User: The target is a cyclase from Mangrovibacterium, possibly just one domain of it: MITTFIKHSVKDFASWKAVYDDFTPVAKGKGVVEEHVFRDPGSPDQVIVTHAFNTMKDATDFFNSGELKEAMENAGVSSAPEIWFGEELKPTGY

The starting nanobody, numbered sequentially along its chain, is: QVQLVESGGGLVQPGRSLRLSCAASGYTLRGQLMAWYRQAPGKQRELVASILSASRTDYADSVKGRFTISRDNGKNTVYLQMNSLKPEDTAVYYCNVPAYNYWGQGTQVTVSS

Expert: All structures and effects described here are computed predictions, and real binding may differ.

User: What does L33I/S55V do to the nanobody?

Expert: Predicted affinity falls. In CDR1, L33 lies against target A59, T60 and F85, whereas the isoleucine keeps only F85. Binder position 55, in CDR2, has no lasting contact as serine or valine, and binder W103 newly meets target N64. The thinner packing at 33 may contribute, but the substitutions arrive together, so neither can be singled out. The starting sequence remains the working design.

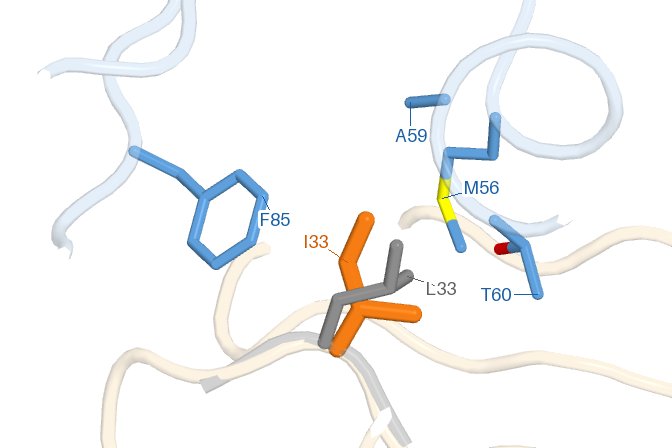
L33I is shown near target M56, A59, T60 and F85, with the old side chain gray, the new one orange and target residues blue. Here and below, any dashes link polar atoms that lie close in one sampled model; a bond that most other predictions lack is treated as absent in the text.

User: How about L52W/T57I in CDR2?

Expert: This is expected to hurt badly. Binder L52 normally sits among target I2, M56 and F85, a hydrophobic patch well suited to leucine, while binder T57 only grazes target M56. The variant cannot be placed reliably on the target. Tryptophan may be too bulky for the patch, though that is an inference from a paired change. Both substitutions are dropped.

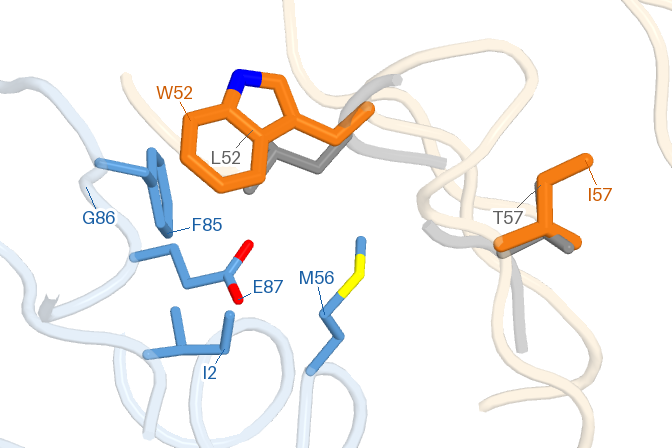
L52W/T57I is shown with target I2, M56, F85 and E87.

User: What happens with L33I/R56N/D58H?

Expert: The modelled interaction gets stronger. This time binder I33 keeps target A59, T60 and F85 and adds M56. In CDR2, R56 had a salt bridge to target E87 and touched I2; the asparagine hydrogen-bonds to E87, keeps I2 and also reaches target M56. Binder H58 rests against target M56 and K57, which the aspartate only brushed.

Elsewhere, binder S50 gains a hydrogen bond to target T60 and binder P98 moves from target T60 to F63, while framework residues Y37 and L47 lose some packing. Closer enclosure of the target's methionine is a plausible explanation, though no single substitution can take the credit. This becomes the working design.

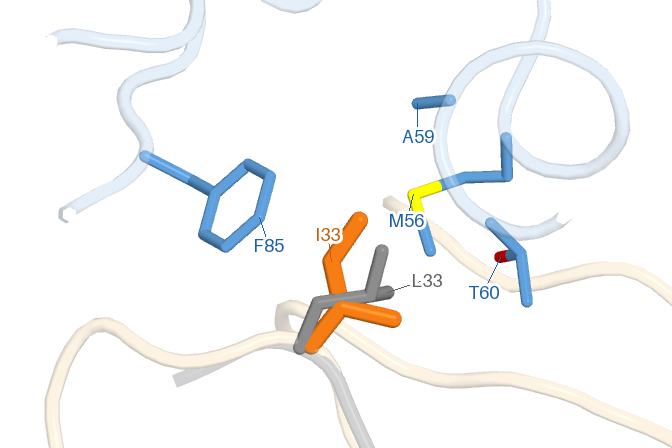
L33I is shown among target M56, A59, T60 and F85.

User: And Q32Y/S50Q on that background?

Expert: Predicted affinity drops sharply. Binder Q32 had been hydrogen-bonding to the backbone of target I83, and binder S50 to target T60. With both enlarged, no dependable binding arrangement emerges. Glutamine may crowd the space beside the threonine, or tyrosine may fail to replace the backbone bond. The pair is discarded.

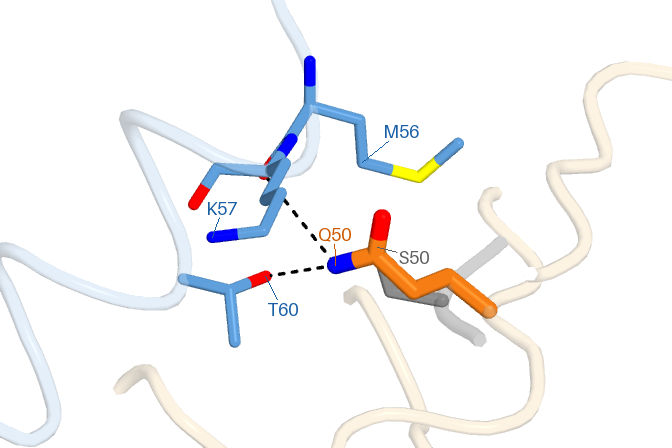
S50Q is shown beside target M56, K57 and T60.

User: What comes of H58D/N101W?

Expert: The modelled interaction is essentially unchanged. Binder D58 now touches target M56 and K57 just as the histidine does, so those contacts do not require a ring. In CDR3, W101 keeps the asparagine's contact with target K69 and adds a hydrogen bond to the backbone of target F63. Binder Q32 also reaches target F85, and binder S53 bonds to target E87. These additions bring no net gain, so the working design stays.

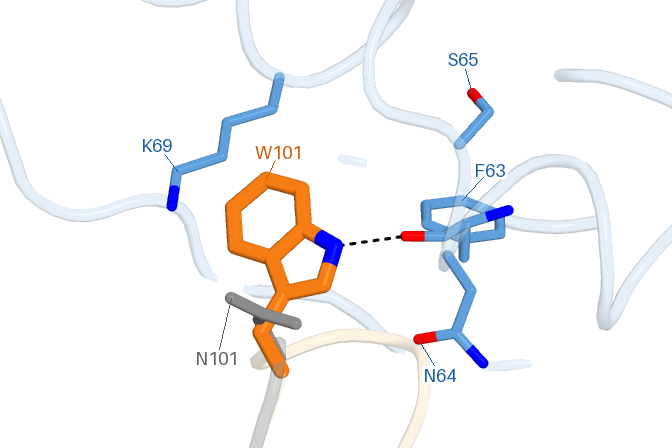
N101W is shown with target F63, N64, S65 and K69.

User: The next step is I33L/L52I/Y100L. How does it fare?

Expert: It is expected to hurt a great deal. Binder L33 loses target A59, and in CDR3, L100 gives up the tyrosine's hydrogen bond to the backbone of target I83 without finding a stable contact. Binder I52 keeps the leucine's partners, but nearby N56 loses its packing against target I2 and M56. The framework regains some contact. Side-chain shape may matter here even when hydrophobicity is preserved, but the loss cannot be assigned to one position. None of these is kept.

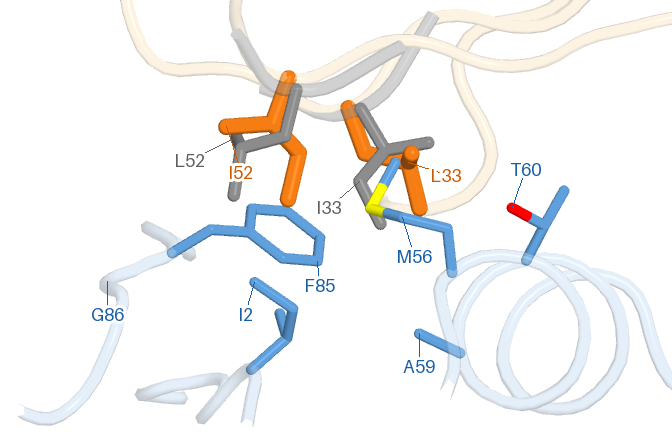
I33L/L52I is shown with target I2, M56, A59, T60 and F85.

User: What does S50R do alone?

Expert: The modelled interaction gets much weaker. The serine fits against target T60 and hydrogen-bonds to it, whereas arginine lies along target M56 and K57. Binder Y37 loses its hydrogen bond to target N64, binder L47 loses target T60, and binder I33 loses target A59. A long side chain probably disturbs the fit across this face, and its positive charge is a poor match for the target's lysine. Serine stays.

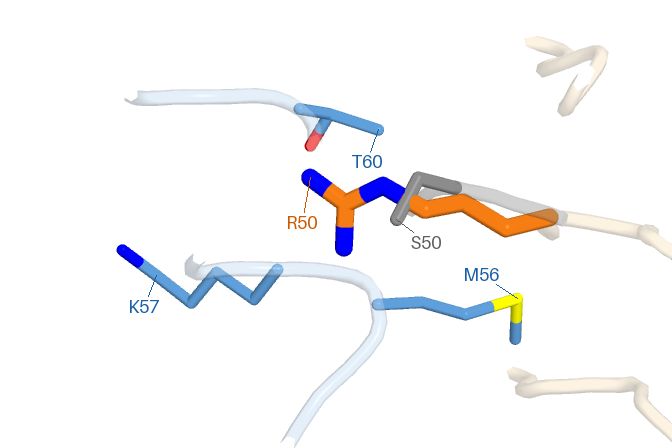
S50R is shown near target M56, K57 and T60.

User: And G31R/S50G?

Expert: Predicted affinity holds about level. In CDR1, R31 keeps the glycine's backbone-to-backbone hydrogen bond with target F85 and adds contact with target W84. Binder G50 loses the bond to target T60 and only skims M56, while Y37 and L47 of the framework regain packing. Gains may offset losses, but it seems that smallness at binder position 50 matters more than the hydroxyl. The working design is unchanged.

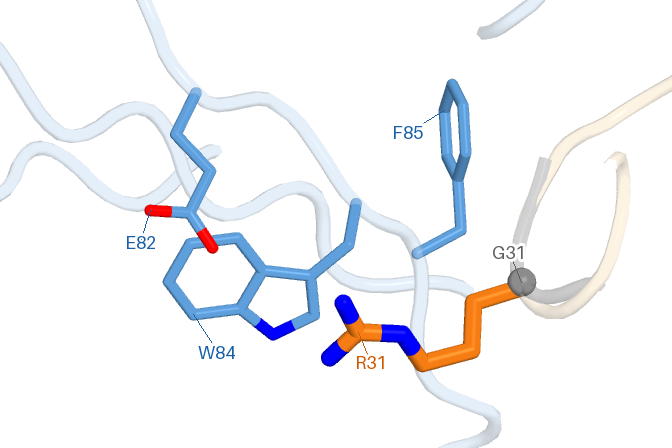
G31R is shown with target E82, W84 and F85.

User: What is the effect of L52G?

Expert: This substitution is expected to hurt. Leucine fills the space among target I2, M56 and F85, while glycine makes only glancing contact with F85. The nanobody shifts: its Q32 bonds to the backbone of target P81 instead of I83, its I33 trades target A59 for I83, and its Y37 replaces S50 in bonding to target T60. The leucine appears to be a hydrophobic anchor that sets the binder's position, and it is retained.

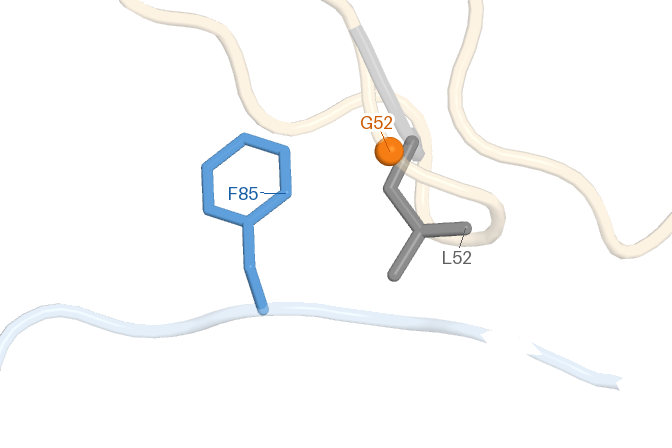
L52G is shown beside target F85, with the earlier binder overlaid on the variant's pose.

User: What about N96Q in CDR3?

Expert: It makes little difference to predicted affinity. Either amide hydrogen-bonds to target N64, so the extra length is tolerated. Binder P98 loses contact with target F63 and N64, while binder L52 and S53 pick up target E87. The working design keeps its asparagine.

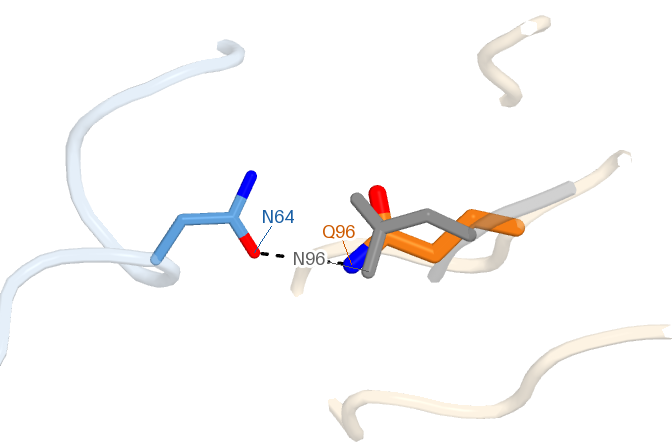
N96Q is shown next to target N64.

User: How does H58K/P98Y/A99G turn out?

Expert: Predicted affinity falls steeply. Beforehand, binder H58 touches target M56 and K57, binder P98 touches target F63 and N64, and binder A99 touches target I83 and F85. The variant has no trustworthy placement, so explanations are tentative. Replacing proline and introducing glycine could loosen CDR3, tyrosine could crowd the target's helix, and lysine would face another positive charge. The set is dropped.

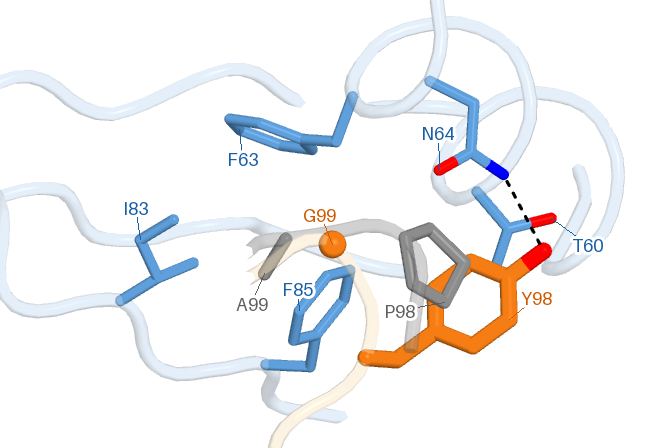
P98Y/A99G is shown with target T60, F63, N64, I83 and F85.

User: And I33S/P98L?

Expert: The modelled interaction weakens greatly. Binder I33 had bridged target F85 and the helix carrying M56, A59 and T60, with binder P98 against target F63 and N64. Where the variant sits is uncertain. Serine is probably too small and polar for that bridge, and leucine lacks proline's rigidity, but their effects cannot be separated. Neither is adopted.

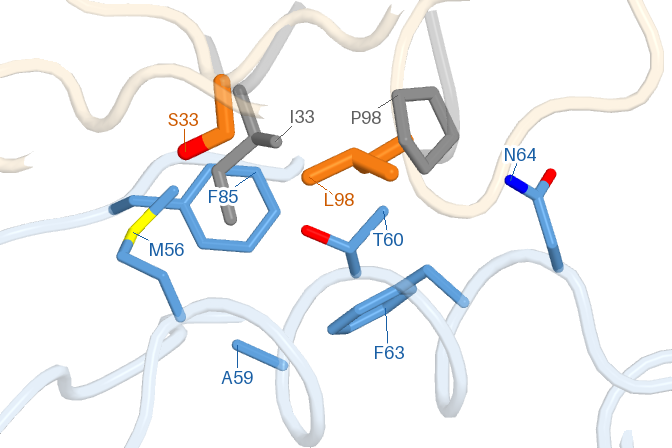
I33S/P98L is shown with target M56, A59, T60, F63, N64 and F85, the variant overlaid on the earlier pose.

User: What does G31S/Y100V give?

Expert: No appreciable change is expected. Binder S31 preserves the backbone bond with target F85, which needs no particular side chain. Binder V100 loses the tyrosine's bond to target I83 and has no lasting contact. Meanwhile, binder S53 and S55 bond to target E87 and binder Q32 meets target F85, perhaps compensating. Losing this tyrosine is therefore not always costly in the model. The working design stays as it is.

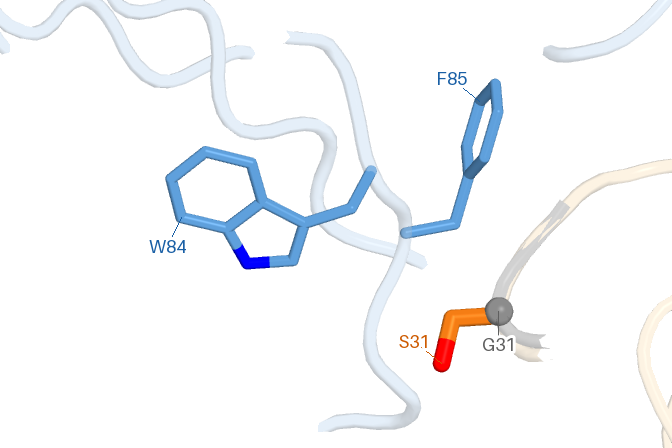
G31S is shown beside target W84 and F85.

User: What about M34L in CDR1?

Expert: Predicted affinity rises. Neither methionine nor leucine has a sustained contact with the target, so the effect looks indirect. This position usually points into a nanobody's core, where leucine might steady the neighbouring loop. Binder Q32 gains target F85 and binder S53 bonds to target E87, but both contacts have appeared before without a benefit, so they do not fully explain the result. M34L joins the working design.

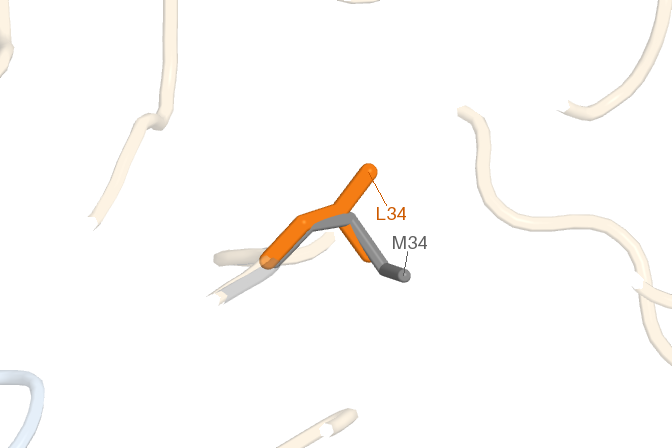
M34L is shown with no target residue near enough to draw.

User: How does H58N/Y100M compare with that?

Expert: The modelled interaction gets weaker. Binder N58 still touches target M56 and K57, but binder M100 replaces neither the tyrosine's packing against target I83 nor its backbone bond. Binder Q32 also loses target F85, and binder S53 loses its bond to target E87. Looser contact along the target's strands may be responsible, although either substitution could cause it. Both are set aside.

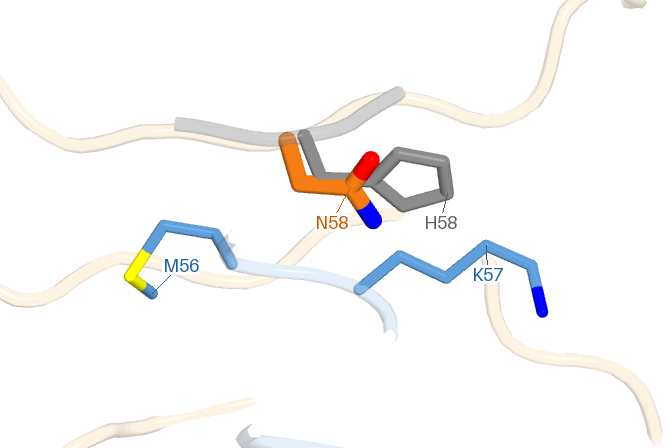
H58N is shown with target M56 and K57.

User: What happens with T57N/N101R?

Expert: The pair is expected to help. Binder N57 only brushes target M56, as threonine did. Binder R101 lies against target K69, where the asparagine had just faint contact with K69 and N64. Arginine and lysine are both positive, so any benefit there would presumably come from packing of their long side chains. Binder I33 loses target T60 and binder P98 loses target F63, leaving the gain only partly explained. Both substitutions enter the working design.

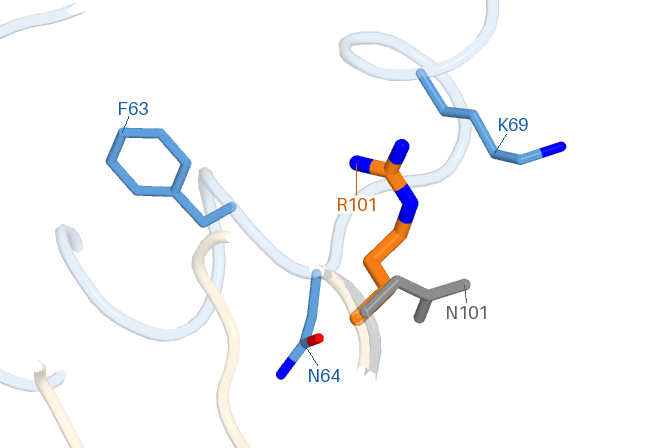
N101R is shown near target F63, N64 and K69.

User: And S50D/S53D/N96R?

Expert: There is a large fall in predicted affinity. Binder S50, S53 and N96 had hydrogen-bonded to target T60, E87 and N64, respectively, and with all of them charged, no reliable complex is predicted. Aspartate at 53 would probably repel the target's glutamate, while charges at 50 and 96 may be costly to bury. None is carried forward.

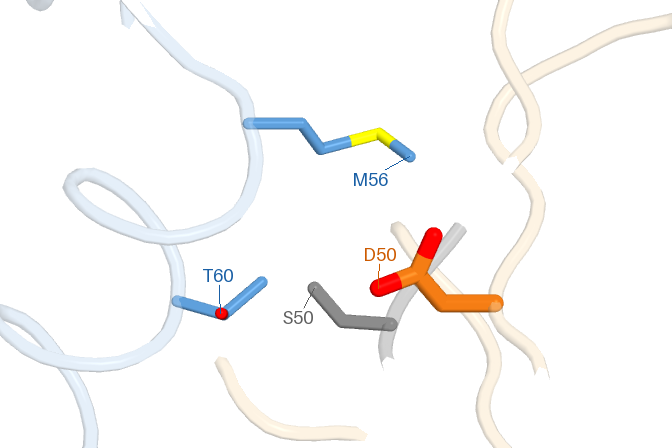
S50D is shown beside target M56 and T60.

User: What does Y100F do?

Expert: Predicted affinity stays much the same. Phenylalanine still rests against target I83, but the hydrogen bond to that residue's backbone disappears. Since this substitution comes alone, it suggests that the bond contributes little. The working design keeps tyrosine.

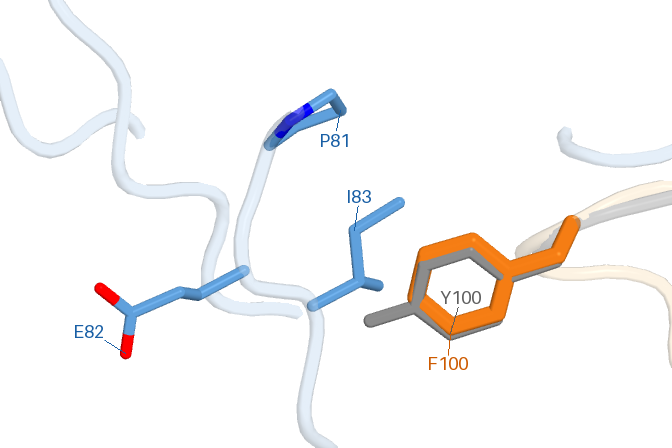
Y100F is shown with target P81, E82 and I83.

User: What about I33N/N56W/Y100L?

Expert: These substitutions are expected to hurt severely. Binder I33 had covered target M56, A59 and F85; binder N56 had touched target I2 and M56 and bonded to E87; and binder Y100 had held target I83. The variant's position cannot be predicted with confidence. A polar amide in the hydrophobic centre, a bulky ring at 56 and the loss of the ring at 100 are all possible causes. The working design stands.

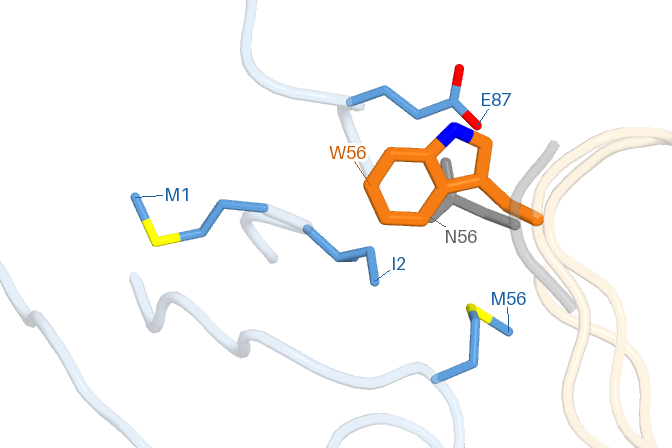
N56W is shown with target M1, I2, M56 and E87, the variant overlaid on the earlier pose.

User: Which design is best overall, and what does this target want from a binder?

Expert: The best carries L33I/M34L/R56N/T57N/D58H/N101R, with a confidently modelled interface and far higher predicted affinity than the start. Its sequence is: QVQLVESGGGLVQPGRSLRLSCAASGYTLRGQILAWYRQAPGKQRELVASILSASNNHYADSVKGRFTISRDNGKNTVYLQMNSLKPEDTAVYYCNVPAYRYWGQGTQVTVSS

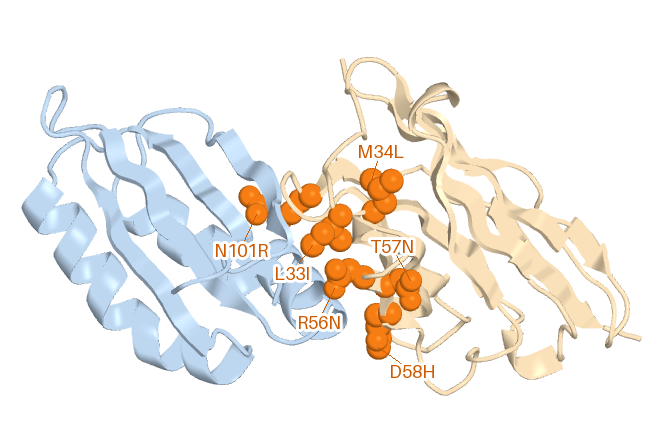
The whole final complex is shown with the target pale blue, the binder pale orange and the side chains that differ from the start as orange spheres.

The predictions favor medium-sized hydrophobic side chains over target I2, M56, A59 and F85, supplied by binder I33 and L52. Binder P98 and A99 fit compactly against target N64 and the I83/F85 strand, and an aromatic ring at binder position 100 suits target I83, though valine is tolerated in one combination.

Around that centre, they favor neutral hydrogen-bonding groups: binder Q32 for the backbone of target I83, a small S50 for target T60, Y37 and an amide at 96 for target N64, and S53 and N56 for target E87. Leucine is preferred at binder position 34, and R101 beside target K69 is favored in combination with binder N57. Binder positions 31 and 58 appear more permissive.

The clearest things to avoid are a long, charged side chain at binder position 50 and removal of the side chain at 52. On the less direct evidence of combined substitutions, the predictions also disfavor polar residues at binder position 33, tryptophan at 52 or 56, replacing P98, and introducing charges at 53 and 96.